Designing a Minibinder Against an ImmA/IrrE Metallo-endopeptidase

The target was an ImmA/IrrE family metallo-endopeptidase from Phyllobacterium. The site considered here was a surface of helices and adjoining loops, bearing a mixture of nonpolar, polar and charged side chains.

Target sequence: MNIALAREMMVYAADLLKYRCPNDPPEIRVEPDLKCLGQIRWSWLRPPVITLRHWRDGNLKDQGVLVHELAHHVQRENGVDMTDNVSYQYDKTEVEAITAQCRWLQSKGENPRDQLSEASIFKMTGDREFAKMEWLDSQPIGARFNTRRISGDFALR

Starting binder sequence: MKTEEEKRREKQRENLKIIKELIEKLAKEKPSKEKISALMYLVYENIDDSDNFAEALLLIRDRLF

Modelled complex:
Amino acid sequence: MNIALAREMMVYAADLLKYRCPNDPPEIRVEPDLKCLGQIRWSWLRPPVITLRHWRDGNLKDQGVLVHELAHHVQRENGVDMTDNVSYQYDKTEVEAITAQCRWLQSKGENPRDQLSEASIFKMTGDREFAKMEWLDSQPIGARFNTRRISGDFALR
Amino acid sequence: MKTEEEKRREKQRENLKIIKELIEKLAKEKPSKEKISALMYLVYENIDDSDNFAEALLLIRDRLF
Repeated sequence: MNIALAREMMVYAADLLKYRCPNDPPEIRVEPDLKCLGQIRWSWLRPPVITLRHWRDGNLKDQGVLVHELAHHVQRENGVDMTDNVSYQYDKTEVEAITAQCRWLQSKGENPRDQLSEASIFKMTGDREFAKMEWLDSQPIGARFNTRRISGDFALR
Repeated sequence: MKTEEEKRREKQRENLKIIKELIEKLAKEKPSKEKISALMYLVYENIDDSDNFAEALLLIRDRLF
């Protein structure tokens, strides 16, 4: 893992989101059996650790996942309330992390939509997805936009 | 005469304008997380220009939270 690159990503996320940049990125590990693409964990007894399922040198999708988790590290170090991390509801901290991920990918010449999954954008329980479709269908914009829910893979678009 | 790329950019700019108007409507009413998530879905489905996509996300962050 290139520590200089991780520091660059952390600085980028902090500047973009208007937070004070922490002194150091957390420890980063690669665990192929991880059930998600990336996560950050911490406790009052142990420093934070970012775990990634993949790290392929030069791979921009992997970099996007890392900068997403680094945004959460920046949030935590700035006193943002992270106690709702296990929530199945979309919140400000996740919007910020996705924004940093998208802007990093864009800064590297990628269209962020090509490098994200539906799960990365819609971090919600399955039951609540129907409620958000119902609201969209009630808006006077449905004839102009694709509002149908897409299950699974973005490649199907 | 407009090129196909210019037509695409105009459509993306129009889509962004409509999404910005919806963000402003929601900002006046303290939207639920479900409505914010639905708006994120709308951005994802209908904004494919990278600059406009990221701009929409920042507006959601700044105006709805």

All structures and outcomes were computed rather than measured, with the effect of each change inferred from a prediction of the interface. The starting binder, 65 residues long, could not be placed on the target with confidence. In each round, replacements were made in the best design so far, called the template.

The first round changed binder lysine 33 to arginine and glutamate 34 to lysine, both in helix 2. Carrying these, the design was predicted to bind more strongly than the template. In the pose that emerged, Arg33 formed a salt bridge with target Asp91 and hydrogen bonds to the target backbone at Val86 and Met124, while Lys34 found no lasting partner. Arginine's guanidinium group can serve several acceptors at once, which may have suited this spot, although the neighboring charge reversal could also have mattered. Both replacements were kept.

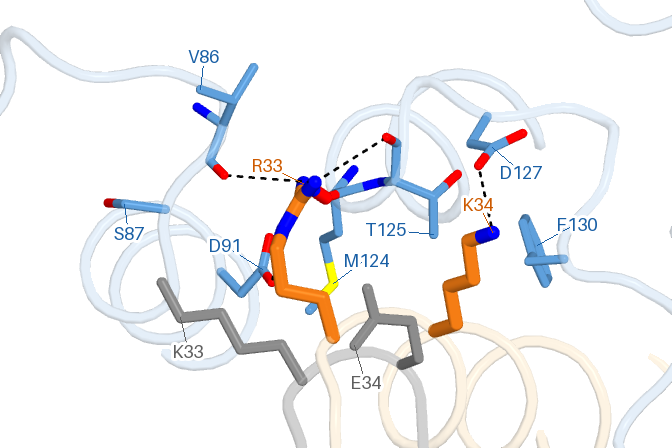
Lysine 33 to arginine and glutamate 34 to lysine, with old side chains gray, new ones orange and target residues, including Val86, Asp91 and Met124, blue. Throughout, dashed lines are the polar contacts of just the one model drawn; only those that persist from model to model count as bonds in the text.

The second round changed glutamate 29 to aspartate in helix 1 and isoleucine 47 to phenylalanine in a loop. Relative to the template, modelled binding was about unchanged. Neither acid at position 29 engaged the target, and both side chains at 47 only grazed target Arg113, so these positions appeared peripheral. The template stood.

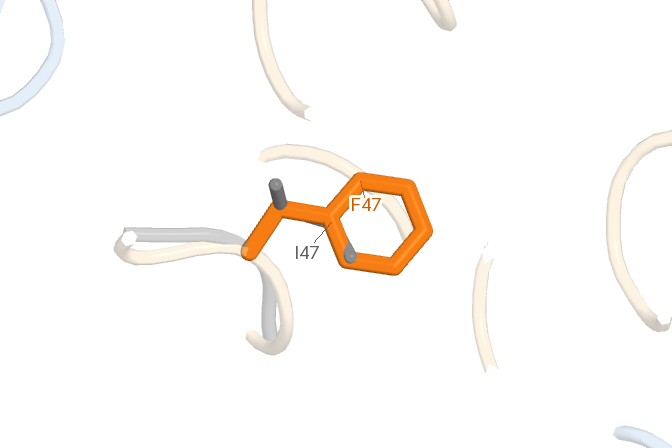
Isoleucine 47 to phenylalanine, with no target residue near enough to draw.

The third round changed lysine 25 to arginine in helix 1 and alanine 54 to valine in helix 3. The pair was a large gain for predicted binding. Ala54 had rested on target Arg103, and valine reached target Cys102 as well. Position 25 lost its hydrogen bond to target Gln139 and gained nothing. Fuller packing by valine was thus the likelier cause, though it was not tested alone. Both replacements entered the template.

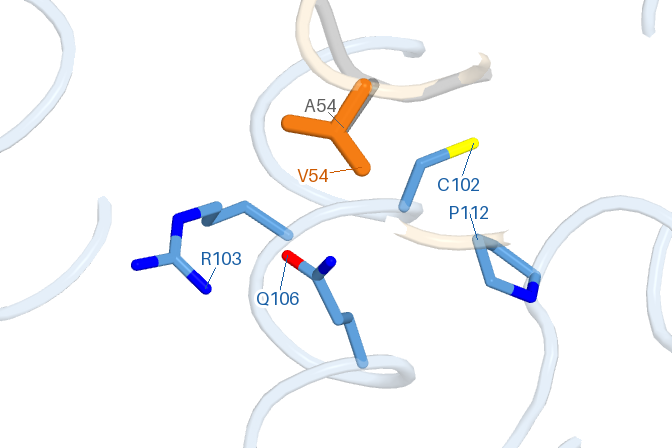
Alanine 54 to valine, beside target Cys102, Arg103 and Gln106.

The fourth round returned arginine 33 to lysine and valine 54 to alanine. This design was expected to be a far weaker binder than the template. Lys33 lay against target Gln89, without arginine's salt bridge or backbone hydrogen bonds, and Ala54 fell short of target Cys102. Either loss could have been responsible, and the variant was discarded.

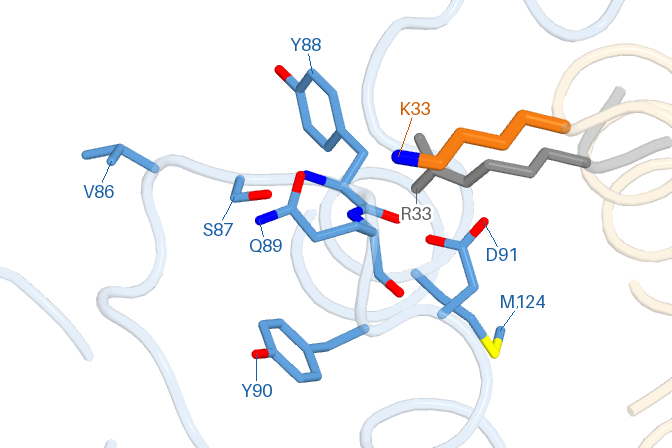
Arginine 33 to lysine, near target Val86, Ser87, Gln89 and Asp91.

The fifth round changed asparagine 15 to threonine in helix 1 and serine 37 to asparagine in helix 2. Computed binding was impaired relative to the template. Position 15 had no stable contact before or after. Ser37 had only brushed target Thr125, whereas asparagine packed there and hydrogen bonded to the backbone of target Met124. These added contacts did not explain the decline. Neither replacement was kept.

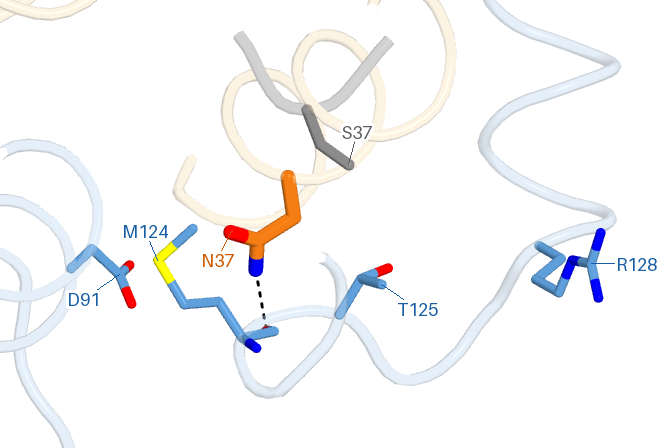
Serine 37 to asparagine, beside target Met124 and Thr125.

The sixth round changed serine 50 to glutamine and leucine 57 to asparagine, both in helix 3. Together they were a large loss for predicted binding, and no reliable pose remained. Ser50 had hydrogen bonded to target Gln106, and Leu57 had covered target Thr99 and Cys102. A polar amide probably substituted poorly for leucine's hydrocarbon, but the longer side chain at 50 may have contributed. The template was retained.

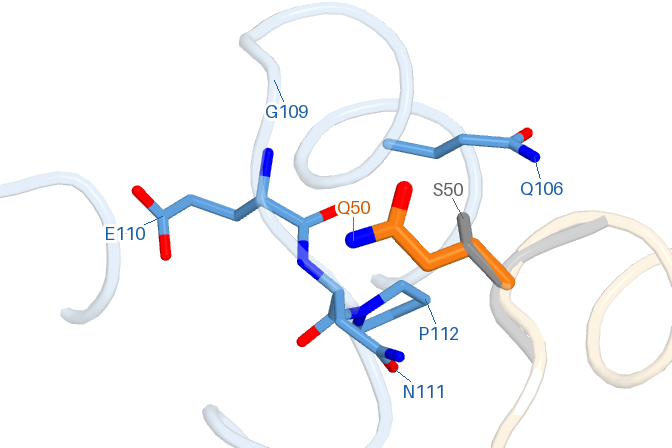
Serine 50 to glutamine, laid onto the earlier design's pose near target Gln106 and Asn111.

The seventh round changed phenylalanine 53 to tyrosine and arginine 61 to proline, also in helix 3. Carrying these, the design was predicted to bind far more weakly. The ring at 53 exchanged target Cys102 for Pro112, and binder Val54 lost Cys102 too. Proline gave up arginine's salt bridge to target Glu96 and hydrogen bond to the backbone of target Leu17. Lacking an amide hydrogen, it may also have disturbed the helix. Both were rejected.

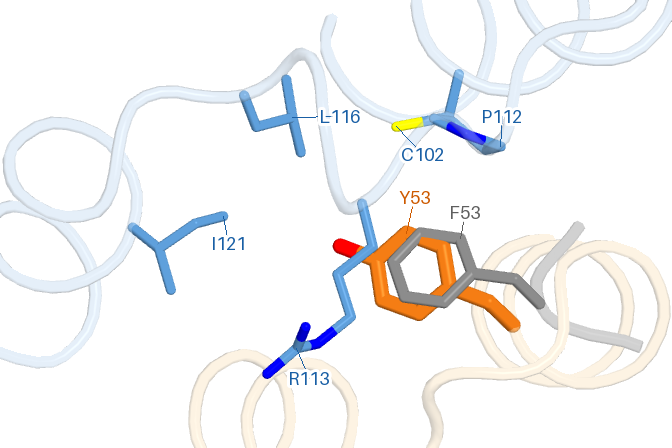
Phenylalanine 53 to tyrosine, among target Cys102, Pro112 and Arg113.

The eighth round changed phenylalanine 53 to methionine and the terminal phenylalanine 65 to isoleucine. Against the template, modelled binding was greatly impaired, and the binder could no longer be placed with confidence. Phe53 had contacted target Cys102 and Arg113, while Phe65 had spanned target Tyr88, Asp91, Lys92 and Val95. Both newcomers were nonpolar, suggesting that ring size or shape mattered in at least one place. The phenylalanines stayed.

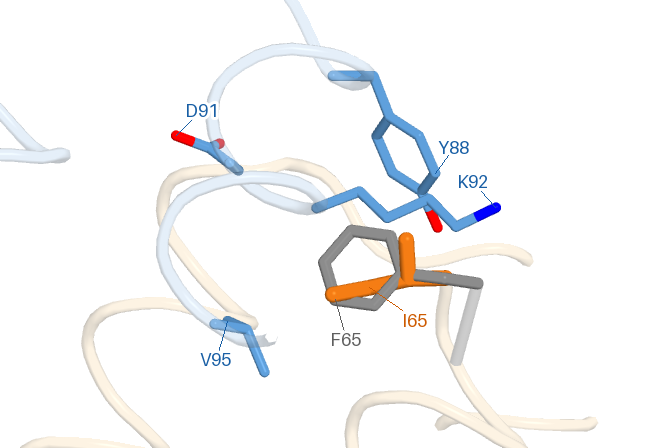
Phenylalanine 65 to isoleucine, laid onto the earlier design's pose beside target Tyr88, Asp91, Lys92 and Val95.

The ninth round changed tyrosine 44 to asparagine and glutamate 45 to glutamine in helix 2. The result was a loss for computed binding. Tyr44 had packed against target Arg113, Glu118 and Ile121, and hydrogen bonded to the Glu118 backbone. Asparagine kept only the main-chain bond to Arg113 and touched target Phe122 instead. Gln45 removed a negative charge near target Glu118, but any relief was apparently outweighed by losing the ring. The template stood.

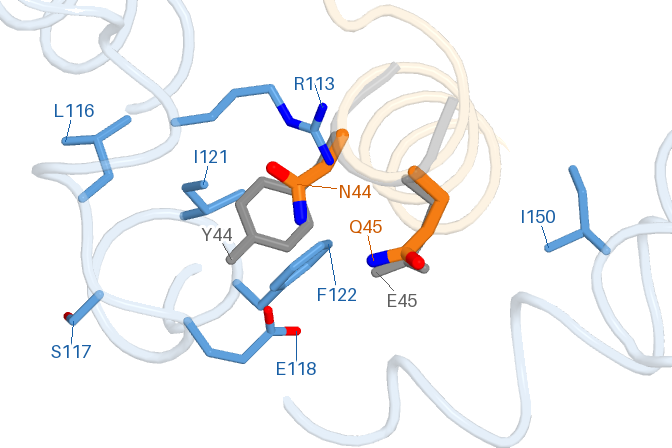
Tyrosine 44 to asparagine and glutamate 45 to glutamine, near target Arg113, Glu118, Ile121 and Phe122.

The tenth round changed asparagine 46 to phenylalanine in helix 2 and arginine 61 to lysine in helix 3. This design was expected to be a stronger binder than the template. Phe46 preserved asparagine's contact with target Phe145 and added target Arg157, both natural partners for an aromatic ring. Lys61 lacked arginine's salt bridge and hydrogen bond but lay along target Leu17, Glu96 and Thr99. Broader packing plausibly made up for the lost polar bonds, though the credit could not be divided. Both were carried forward.

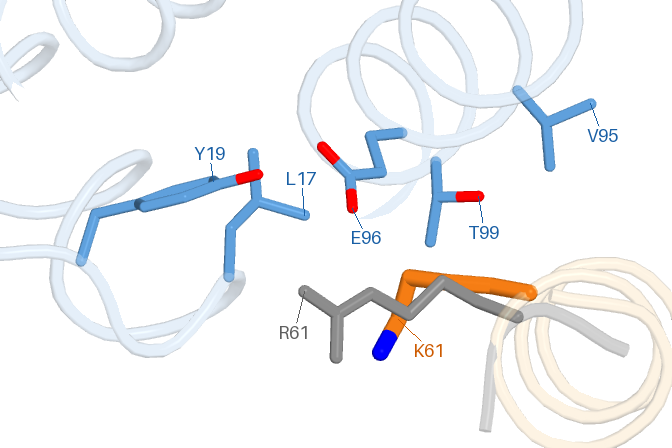
Arginine 61 to lysine, beside target Leu17, Glu96 and Thr99.

The eleventh round changed arginine 33 to tyrosine and lysine 34 to tyrosine. Relative to the template, predicted binding was essentially unchanged. Tyr33 traded arginine's polar network for contact with target Arg128, while position 34, previously free, met target Ala131, Lys132 and Trp135. New packing may have offset the lost bonds, but the variant was not adopted.

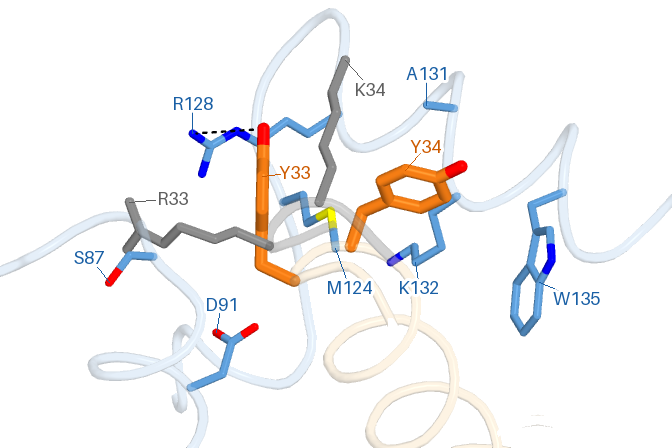
Arginine 33 and lysine 34 each to tyrosine, near target Asp91, Arg128, Lys132 and Trp135.

The twelfth round changed tyrosine 41 to histidine and glutamate 45 to glutamine in helix 2. The pair made little difference to modelled binding. His41 stayed on target Phe122 and exchanged target Lys132 for Phe154. Glu45 had formed a salt bridge with target Arg157 in this template, whereas glutamine hydrogen bonded to target Glu118. The trades seemed to balance, and the template remained.

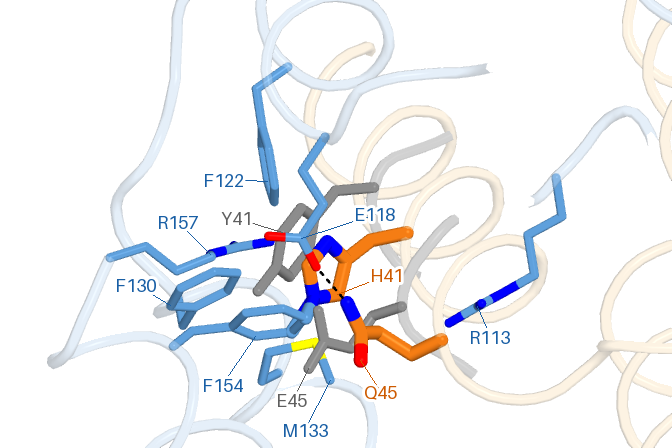
Tyrosine 41 to histidine and glutamate 45 to glutamine, among target Glu118, Phe122, Phe154 and Arg157.

The thirteenth round changed arginine 25 to glycine in helix 1 and methionine 40 to phenylalanine in helix 2. Carrying these, the design was predicted to bind more weakly. Met40 had fitted against target Val95, Ile98 and Met124, but phenylalanine missed Ile98. A flexible chain perhaps followed this surface better than a rigid ring. Position 25 remained out of contact, although glycine could have loosened its helix. Neither was kept.

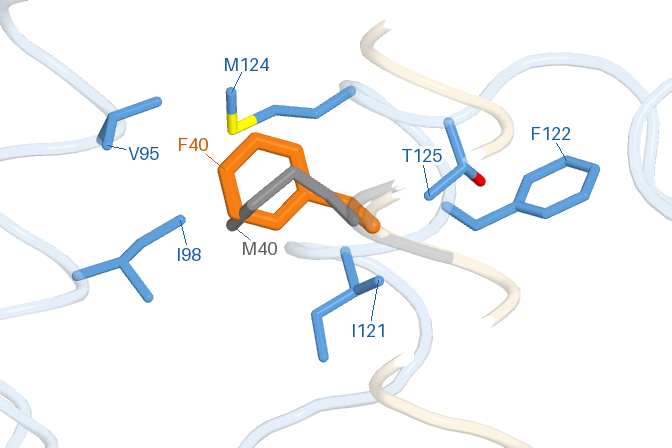
Methionine 40 to phenylalanine, beside target Val95, Ile98 and Met124.

The fourteenth round changed isoleucine 19 to arginine in helix 1 and leucine 57 to histidine in helix 3. Computed binding was severely impaired, leaving no dependable pose. Leu57 had sat against target Ile98, Thr99 and Cys102, a largely nonpolar patch probably ill suited to histidine. Ile19 had made no persistent target contact, but a charge there might have upset the binder's own fold. The variant was dropped.

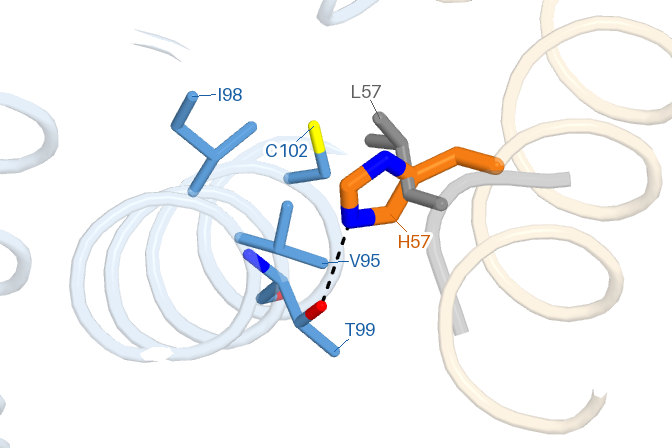
Leucine 57 to histidine, near target Ile98, Thr99 and Cys102.

The fifteenth round changed lysine 34 to arginine and leucine 57 to arginine. This was a large loss for predicted binding. Position 34 stayed clear of the target, while Arg57 only skimmed the patch leucine had covered. Binder Arg33 also lost its hydrogen bonds to the target backbone. Every polar residue tried at 57 had accompanied a steep decline, suggesting a need for hydrocarbon there, although each came with another replacement. The template stood.

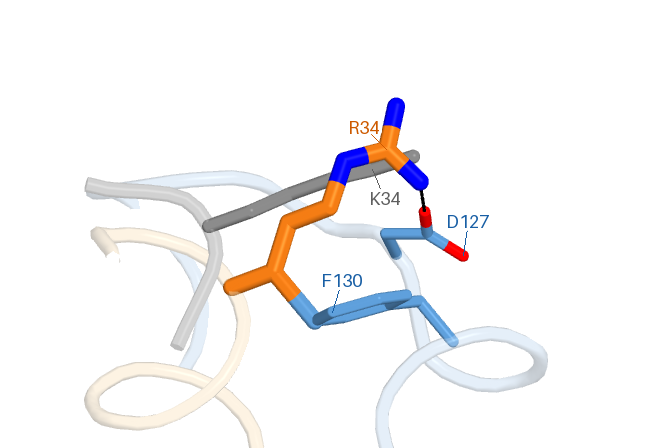
Lysine 34 to arginine, with target Asp127 and Phe130.

The sixteenth round changed serine 50 to glutamine and lysine 61 to arginine. The design was expected to be a far weaker binder than the template. Gln50 touched target Asn111 as serine had, and Arg61 regained its bonds to target Glu96 and Leu17 while leaving Thr99. Binder Tyr41 lost target Lys132. These shifts hardly explained so large a decline, though glutamine 50 had also figured in the sixth round's loss. Both were rejected.

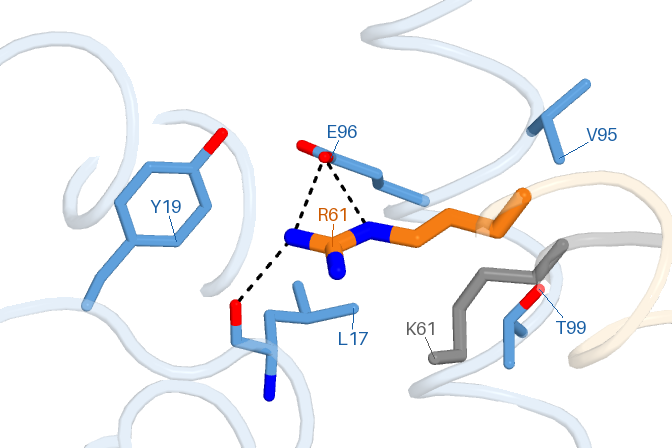
Lysine 61 to arginine, beside target Leu17, Glu96 and Thr99.

The best design was therefore that of the tenth round, carrying Arg25, Arg33, Lys34, Phe46, Val54 and Lys61. It had a confidently modelled interface and was predicted to bind far better than the start.

Final binder sequence: MKTEEEKRREKQRENLKIIKELIERLAKEKPSRKKISALMYLVYEFIDDSDNFVEALLLIKDRLF

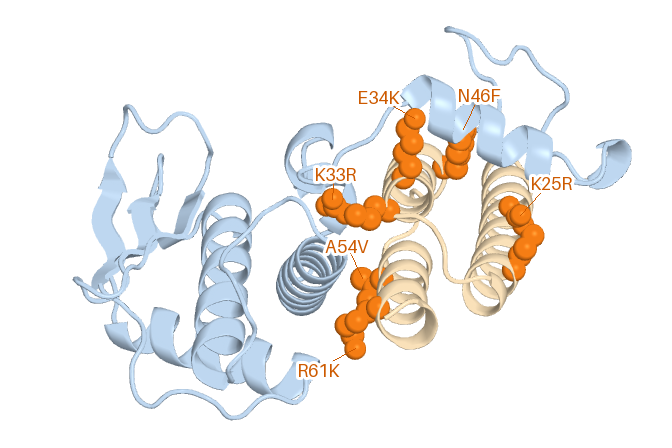
The final complex, with the target pale blue, the binder pale orange and side chains that differ from the start as orange spheres.

For this target, the predictions favored an interface carried mainly by binder helices 2 and 3. They favored nonpolar packing by binder Met40, Val54 and Leu57 along the target helix bearing Val95, Ile98, Cys102 and Arg103, flanked by binder phenylalanines at 53 and 65. The preferred design also set Tyr44 against target Arg113 and Ile121, and Phe46 against target Phe145 and Arg157. Its polar positions held a small serine at 50, lysine at 61, and arginine at 33 facing target Asp91, although paired tyrosines at 33 and 34 served about as well. Binder positions 29, 41, 45 and 47 tolerated some variation. Since replacements came in pairs, the cautions remained inferences: the predictions disfavored polar or charged residues at 57, loss of the rings at 44, 53 and 65, a rigid ring at 40, glutamine at 50, and proline or glycine within the helices.